# Side-chain replacements in a minibinder against a YqaJ domain protein

The target was a YqaJ viral recombinase domain-containing protein from Bacteroidales.

Target sequence: MKSMYIGSGDVTALLSGIHTKTHQDLLRRFVSDEIPFYNADASPIDALRTGAILEKRFYLTLDDRYLPQKRVESKEYNVCRSSLDFSNVFNNNVVDFIELKSCFFTDFLEFQPFKNADYDTYIEYIKKYYKNNYNQVQFQLFCTGIEESWLCFLEVKCYDDNVNKERIIKEDECIYFRIKRDEKVISLIKERVKPFQYLKDFYTK

Starting minibinder: DEREEAEDRLKELFRKNNKDLFFEFFNEQLYDIARKDDDEDFFDEFLDLFFRLLDGFKRGDYDLDFLDD

A model of the two together, with the target as the first chain:
């Protein structure tokens, strides 16, 4: 039996229009064990594989207090669970977390004007061009209950696995953006998960 | 009444084996019910019907006699 929860990876579908196939497919996956048959022999795309390798290399740059892949559940809607890429935990509470996004050098260059920009300036850029990542961080902020955290963009220099597995990531190859709670997005998340919470509660009675 | 119409429609879509419209209609009803806030008895009965029909899809059994329980 599949565990019934909405994760960070579901947020784009969750916030899609209720009548869209994308949103309805989320409901189907949530209530049934039927996942569209998927050929497991298909190779991950180079970007996905590279991101996974570099996530492990990025972890080596972090203070010892950070934990990879900590799962968190919202106290308000326990149907909402997320795995945080990297979380700083104190006394069993998440103090902050880092959502890591690998981006190719051209996108990375476009962030340079925003490194020293104020919040209102860079956040509009992120909301416009990285909306899915922004909404994912908002879901994670909702699940953790904290007020702000980090979206970090890491420069991808190549797709060669052997080079990337030995890469030493430098400080200037990462750009950290603070992301504050957006109560409009969080309010929409709550509205959209309410039926899923009802389904979970009914099913687990 | 509105409850009876929704249940009849869901049964009709099940009987016709129209899974796409079945889930679309169910999703519409879920959000309508969630917005109203205070119809607990209808919600529970509607969800019970939904999960029983969903089990019917899994078995390939479109005779609604299994709903008599």
């Amino acid at each position: 039996m599949k565990s019934m929860y909405i994760g960070s990876g579901d947020v784009t579908a969750l916030l899609s229009g209720i009548h869209t196939k994308t949103h309805q497919d989320l409901l189907r996956r949530f209530v049934s064990d039927e996942i569209p048959f998927y050929n497991a022999d298909a190779s991950p795309i180079d970007a996905l594989r590279t991101g996974a390798i570099l996530e492990k290399r990025f972890y080596l740059t972090l203070d010892d207090r950070y934990l990879p892949q900590k799962r968190v559940e919202s106290k308000e809607y326990n149907v909402c669970r997320s795995s945080l890429d990297f979380s700083n935990v104190f006394n069993n509470n998440v103090v902050d977390f880092i959502e890591l996004k690998s981006c190719f050098f051209t996108d990375f260059l476009e962030f340079q004007p925003f490194k020293n920009a104020d919040y209102d300036t860079y956040i509009e850029y992120i909301k416009k061009y990285y909306k899915n990542n922004y909404n994912q961080v908002q879901f994670q902020l909702f699940c953790t209950g904290i007020e702000e955290s980090w979206l970090c963009f890491l420069e991808v220099k190549c797709y060669d696995d052997n080079v990337n597995k030995e890469r030493i990531i430098k400080e200037d190859e990462c750009i950290y953006f603070r992301i504050k709670r957006d109560e409009k997005v969080i309010s929409l998340i709550k509205e959209r998960v309410k039926p899923f919470q009802y389904l979970k509660d009914f099913y687990t009675k | 009444d509105e409850r009876e119409e929704a249940e009849d429609r869901l049964k009709e879509l099940f009987r016709k084996n129209n899974k796409d419209l079945f889930f679309e209609f169910f999703n519409e009803q879920l959000y309508d019910i969630a917005r109203k806030d205070d119809d607990e008895d209808f919600f529970d009965e509607f969800l019970d019907l939904f999960f029983r029909l969903l089990d019917g899809f899994k078995r390939g059994d479109y005779d609604l006699d299994f709903l008599d329980d």

All structures and effects described here were computed predictions, and none was confirmed by experiment.

## The contact faces of helices 2 and 3

The first mutant of the binder was Asn27Leu+Asp44Glu+Leu47Met. Asn27 had hydrogen-bonded to the backbone of target Ile18 and touched target Leu27. Asp44 had met target Phe202 and formed a salt bridge with target Lys205, while Leu47 had rested on target Leu199 and Phe202. The prediction was essentially unchanged, so the starting design remained the parent, the best design so far and the basis for the next mutant. The new leucine traded the hydrogen bond for packing against target His23, Glu44 kept only the salt bridge, and Met47 lost target Leu199. Small gains and losses may have cancelled.

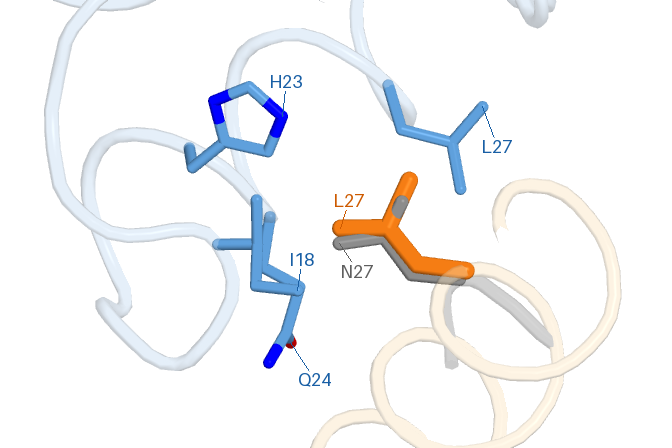
Binder replacement Asn27Leu, with the old side chain gray, the new one orange, and target Ile18, His23, Gln24 and Leu27 blue. Throughout, dashed lines are the polar contacts of just the one model drawn; the description keeps to bonds found in a majority of the models.

Glu28Asn+Tyr31Phe+Phe51Tyr also altered both helices. Glu28 had touched target His19, and Phe51 had lain against target Leu199, Phe202 and Tyr203. Tyr31 had sat among target Ile18, His23, Arg192 and Pro195, hydrogen-bonding to the histidine and to the arginine's backbone. The mutant came out behind in the prediction and could not be placed reliably on the target. Removing the hydrogen-bonding hydroxyl of Tyr31 was a plausible cause, though its effect could not be separated from the others.

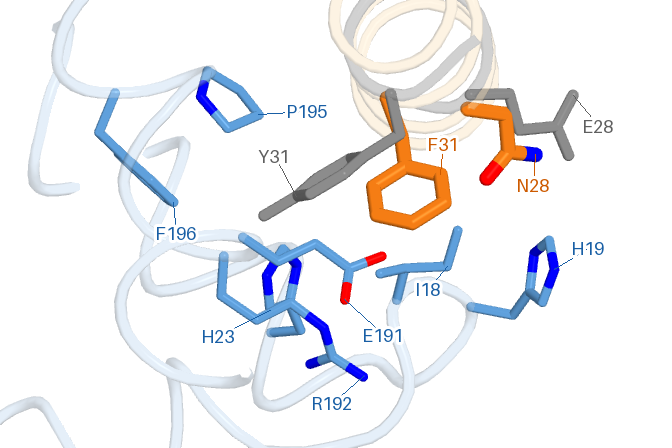
Tyr31Phe and Glu28Asn near target Ile18, His19, His23, Arg192 and Pro195.

Tyr31Glu+Ala34Ser+Asp48Met replaced the same tyrosine along with Ala34, which had touched target Pro195 and made a backbone hydrogen bond to target Lys194, and Asp48, which had grazed target Phe202. The predicted effect was negative, and the binding geometry was uncertain. A short, charged glutamate probably suited the partly nonpolar site less well than an aromatic ring.

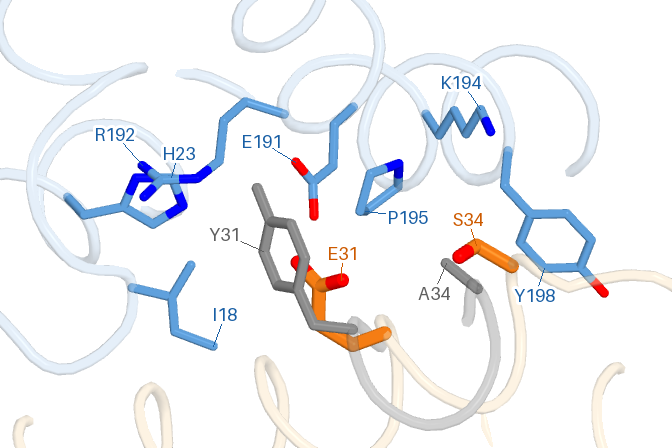
Tyr31Glu and Ala34Ser beside target His23, Arg192, Lys194, Pro195 and Tyr198.

In Glu24Asp+Tyr31Gln+Phe51Trp, the glutamate lying against target Gln24 was shortened, and the rings facing target His23 and Phe202 were replaced. The result was a predicted loss, with no dependable model of the complex. Glutamine can form hydrogen bonds but may have lacked tyrosine's reach and flat surface, and tryptophan may have crowded its neighbours.

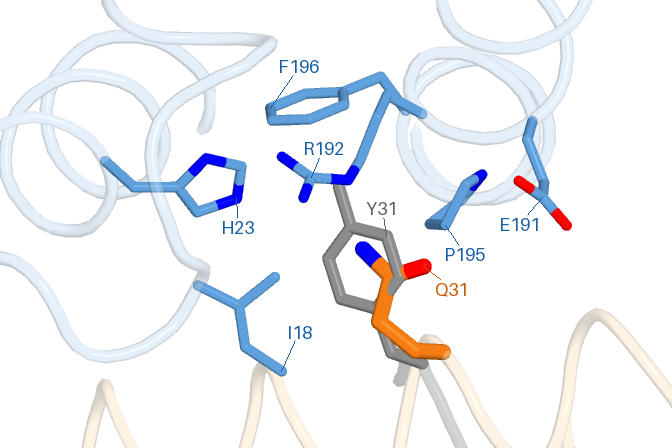
Tyr31Gln among target Ile18, His23, Arg192 and Pro195.

Glu24Asp+Phe50Arg paired that shortening beside target Gln24 with a replacement of Phe50, which had covered target Val31. This mutant was predicted to bind much more weakly. No trustworthy arrangement emerged to explain why, but a charged arginine would be a poor partner for a nonpolar valine. Asp24 may also have contributed.

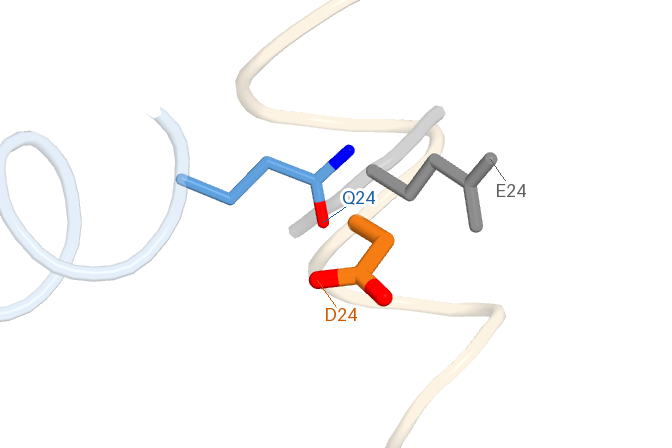
Glu24Asp beside target Gln24, with the mutant laid onto the parent's pose.

Tyr31Met+Asp44Phe+Leu47Tyr exchanged the tyrosine bonded to target His23, the aspartate paired with target Lys205, and the leucine on target Leu199 and Phe202. It came out far behind in the prediction, and its placement was unresolved. Methionine could not reproduce the hydroxyl's bonds, nor phenylalanine the salt bridge, and the new rings may have overfilled the face of helix 3.

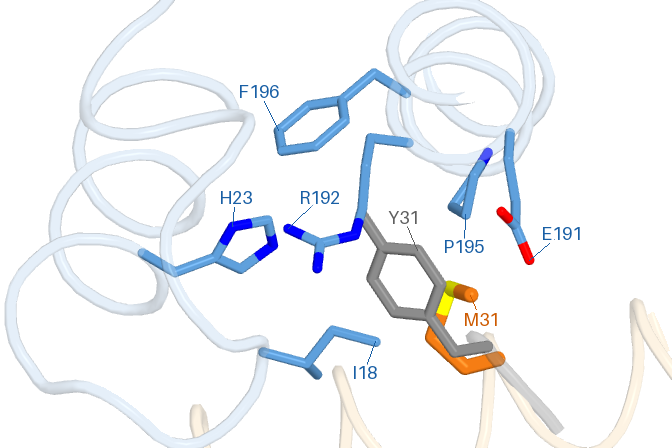
Tyr31Met laid onto the parent's pose, with target Ile18, His23, Arg192 and Pro195.

## Along helix 2 and across to target Tyr198

Asp20Tyr+Phe26Ile+Phe43Met followed. Asp20 had formed a salt bridge with target Arg28, Phe26 had touched target Leu27 and Leu199, and Phe43 had leaned on target Tyr198. The mutant finished about level with the parent in the prediction and was not kept. Tyr20 lay against target Gln24 and Phe37, Ile26 only brushed target Leu27, and Met43 stayed on target Tyr198. Binder Asp37 also lost its salt bridge to target Lys194. New packing may have offset the lost charge pairs and the smaller side chain at position 26.

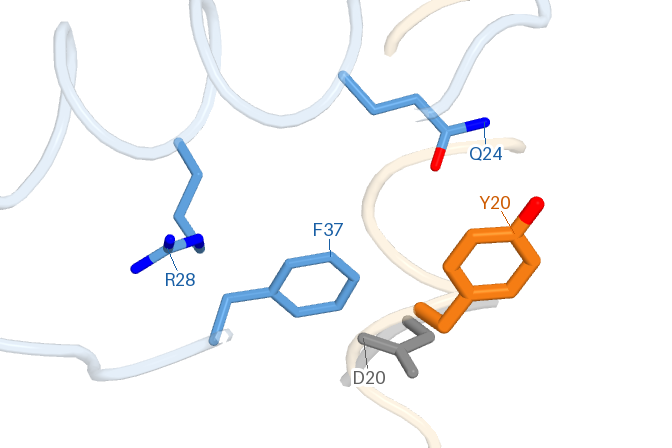
Asp20Tyr with target Gln24, Arg28 and Phe37.

Glu24Gln+Asn27Leu+Ala34Ser lay wholly within helix 2, where Glu24 had touched target Gln24, Asn27 had bonded to the backbone of target Ile18, and Ala34 had met target Lys194 and Pro195. It gave a predicted gain and became the parent. Binder Gln24 now hydrogen-bonded to the backbone of target Ile18 and to target His19, while binder Leu27 nestled against target His23, Gln24 and Leu27. Ser34 kept its backbone bond and reached target Tyr198.

Unlike a charged glutamate, glutamine can donate a hydrogen bond. It may have taken over the polar role of Asn27, letting leucine add packing without the sacrifice seen in the first mutant. None of these replacements was tested alone, however.

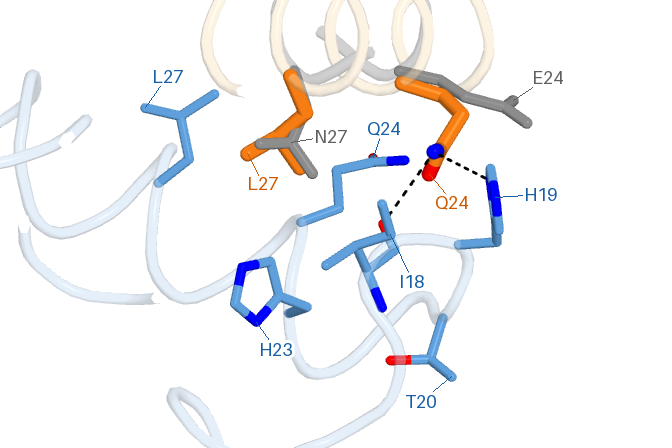
Asn27Leu and Glu24Gln facing target Ile18, His19, His23, Gln24 and Leu27.

Leu27Phe+Tyr31Gln+Asp44Phe changed the leucine and tyrosine beside target His23, together with the aspartate that met target Phe202 and Lys205. The predicted loss was large, and no convincing complex formed. The tyrosine's contacts and the salt bridge were probably missed, and a ring at position 27 may have been too bulky.

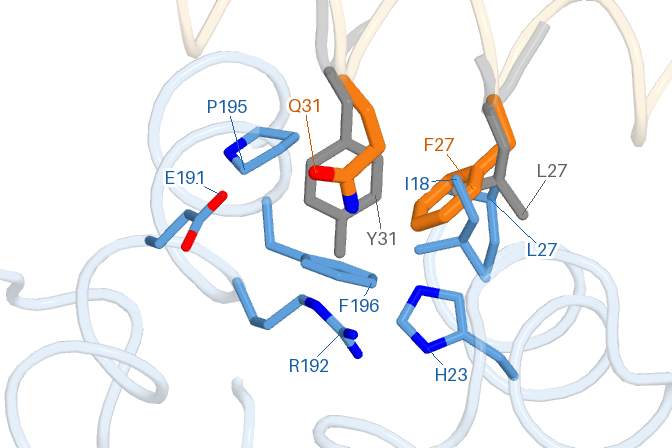
Tyr31Gln and Leu27Phe with target Ile18, His23, Leu27, Arg192 and Pro195.

In Asp32Glu+Ile33Leu+Phe43Ile, the old Asp32 had made no lasting target contact, Ile33 had skimmed target Tyr198, and Phe43 had rested on that ring. The mutant came out ahead in the prediction, and all three replacements were carried forward. The new side chains had the same partners as the old, so their own contacts did not explain the gain. Elsewhere, binder Leu47 reached target Tyr198 as binder Ser34 left it, binder Asp48 settled on target Phe202, and binder Gln24 switched a hydrogen bond from target His19 to target Gln24. A subtle reseating of the helices was one possible explanation.

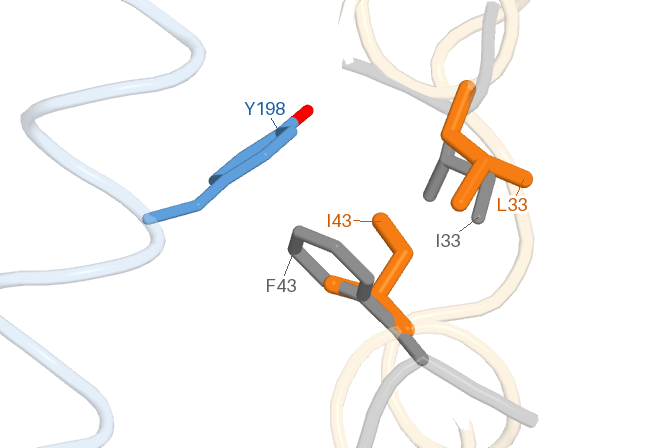
Phe43Ile and Ile33Leu around target Tyr198.

## The surfaces around target Phe202 and His23

Gln24Leu+Phe51Lys replaced the glutamine bonded to target Ile18 and Gln24, and the phenylalanine that by now touched target Val31, Leu199, Phe202 and Tyr203. The pair was expected to hurt considerably. Leu24 lay against target His19 and Gln24 without hydrogen bonds, and Lys51 retained only target Phe202 and Tyr203. Both the missing amide and the charge brought into a hydrophobic patch could have been costly.

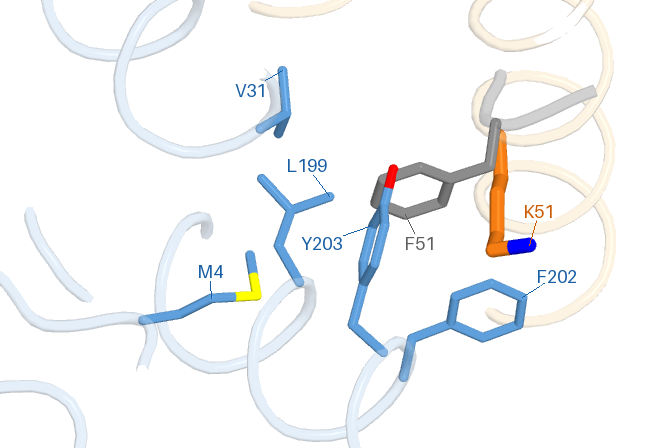
Phe51Lys among target Val31, Leu199, Phe202 and Tyr203.

Glu28Ile+Tyr31Leu+Phe50Leu put aliphatic side chains where Glu28 had hydrogen-bonded to target His19, Tyr31 had bridged target His23 and Arg192, and Phe50 had covered target Val31. The predicted effect was strongly negative, and the binder's position was left in doubt. Nonpolar bulk apparently could not stand in for the hydrogen bonds and broad rings that were removed.

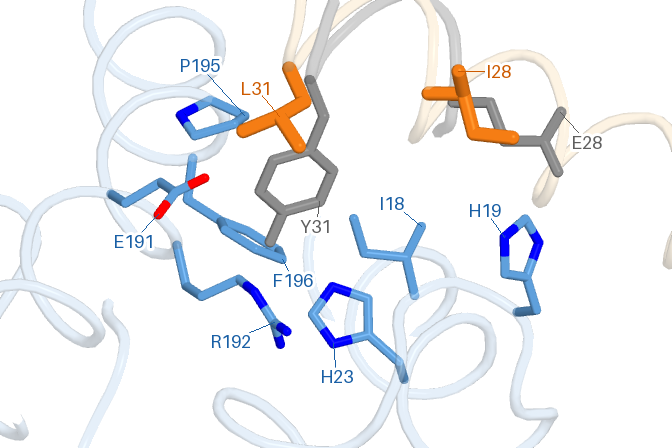
Tyr31Leu and Glu28Ile near target Ile18, His19, His23, Arg192 and Pro195.

Leu27Ala+Leu30Met+Tyr31Leu changed the middle of helix 2. Binder Leu27 had touched target His23 and Leu27, Leu30 had lain on target Pro195 and Leu199, and Tyr31 had filled its site beside target His23. This mutant fell far behind in the prediction. Ala27 scarcely reached the target, Met30 traded target Leu199 for Tyr198, and Leu31 kept only target Ile18. A new salt bridge from binder Arg35 to target Glu191 did not compensate, probably because the smaller side chains left the centre of the interface underfilled.

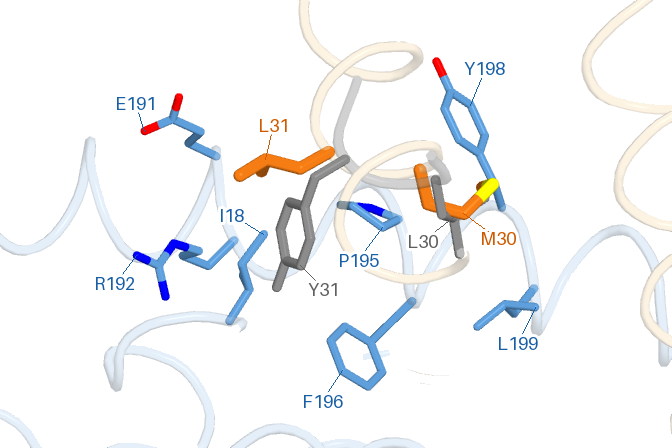
Tyr31Leu and Leu30Met with target Ile18, Arg192, Pro195, Tyr198 and Leu199.

## Helix 3 and the periphery of the interface

Asp44Glu+Leu47Ile involved the aspartate paired with target Lys205 and the leucine on target Tyr198, Leu199 and Phe202. The mutant was predicted to bind more tightly and became the parent. Glu44 kept the salt bridge and also lay against target Phe202, while Ile47 preserved the leucine's partners. Binder Ser34 regained target Tyr198, and binder Asp37 hydrogen-bonded to it. Asp44Glu had brought no net predicted gain in the first mutant, alongside Met47, so any benefit of the longer acid probably depended on the branched isoleucine or on the intervening replacements.

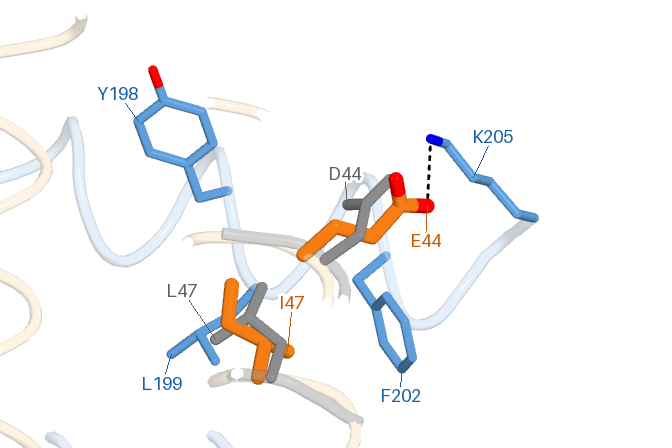
Leu47Ile and Asp44Glu against target Tyr198, Leu199, Phe202 and Lys205.

Gln29Tyr+Asp69Arg changed a residue of helix 2 and the binder's C-terminal residue, neither of which had touched the target consistently. The predicted effect was negative, and the parent was retained. The new side chains made no stable contact either. Binder Lys19 and Asp20 lost their backbone hydrogen bonds to target Arg28 and Gln24, respectively, and packing around target Gln24 shifted. The effect seemed indirect, and the contacts did not reveal its origin.

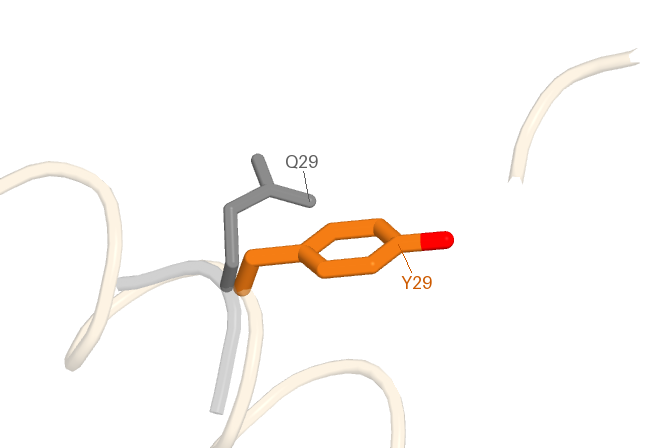
Gln29Tyr, with no target residue near enough to be drawn.

## The interface as a whole

The best design overall was Glu24Gln+Asn27Leu+Asp32Glu+Ile33Leu+Ala34Ser+Phe43Ile+Asp44Glu+Leu47Ile. It came out far ahead of the starting design in the prediction, with a confidently modelled interface.

Final sequence: DEREEAEDRLKELFRKNNKDLFFQFFLEQLYELSRKDDDEDFIEEFIDLFFRLLDGFKRGDYDLDFLDD

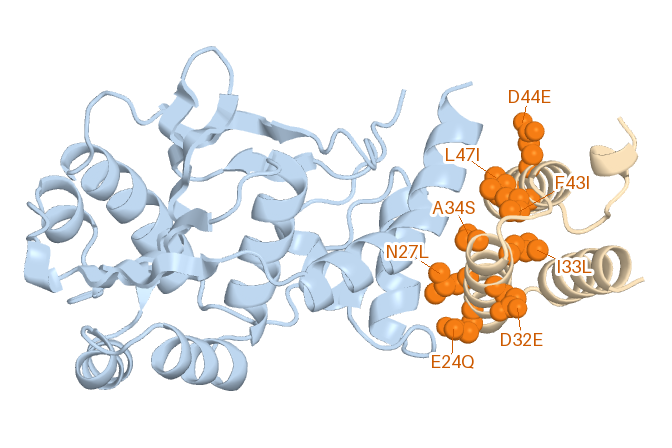
The whole final complex, with the target pale blue, the binder pale orange, and side chains that differ from the start as orange spheres.

The predictions favored a hydrophobic face spanning helices 2 and 3 of the binder. Phe23, Phe26, Leu27 and Leu30 together covered target Leu27, Pro195 and Leu199. Binder Ile43, Ile47 and Phe51 met the target helix bearing Tyr198, Phe202 and Tyr203, and binder Phe50 and Leu54 covered target Val31. At binder position 31 they favored tyrosine, which supplied both a ring and a hydrogen-bonding hydroxyl. Every mutant lacking it fell behind, although each carried other replacements too.

Around this face, the predictions favored polar binder residues with specific partners: glutamine at 24 for the backbone of target Ile18, glutamate at 28 for target His19, a small residue at 34 beside target Pro195, and acids at 20, 37 and 44 opposite target Arg28, Lys194 and Lys205. Binder positions 20, 26 and 43 appeared to tolerate some variation. The predictions disfavored combinations that replaced Tyr31, placed a positive charge at 50 or 51, put aspartate or leucine at 24, put alanine or phenylalanine at 27, or exchanged the acid at 44 for phenylalanine.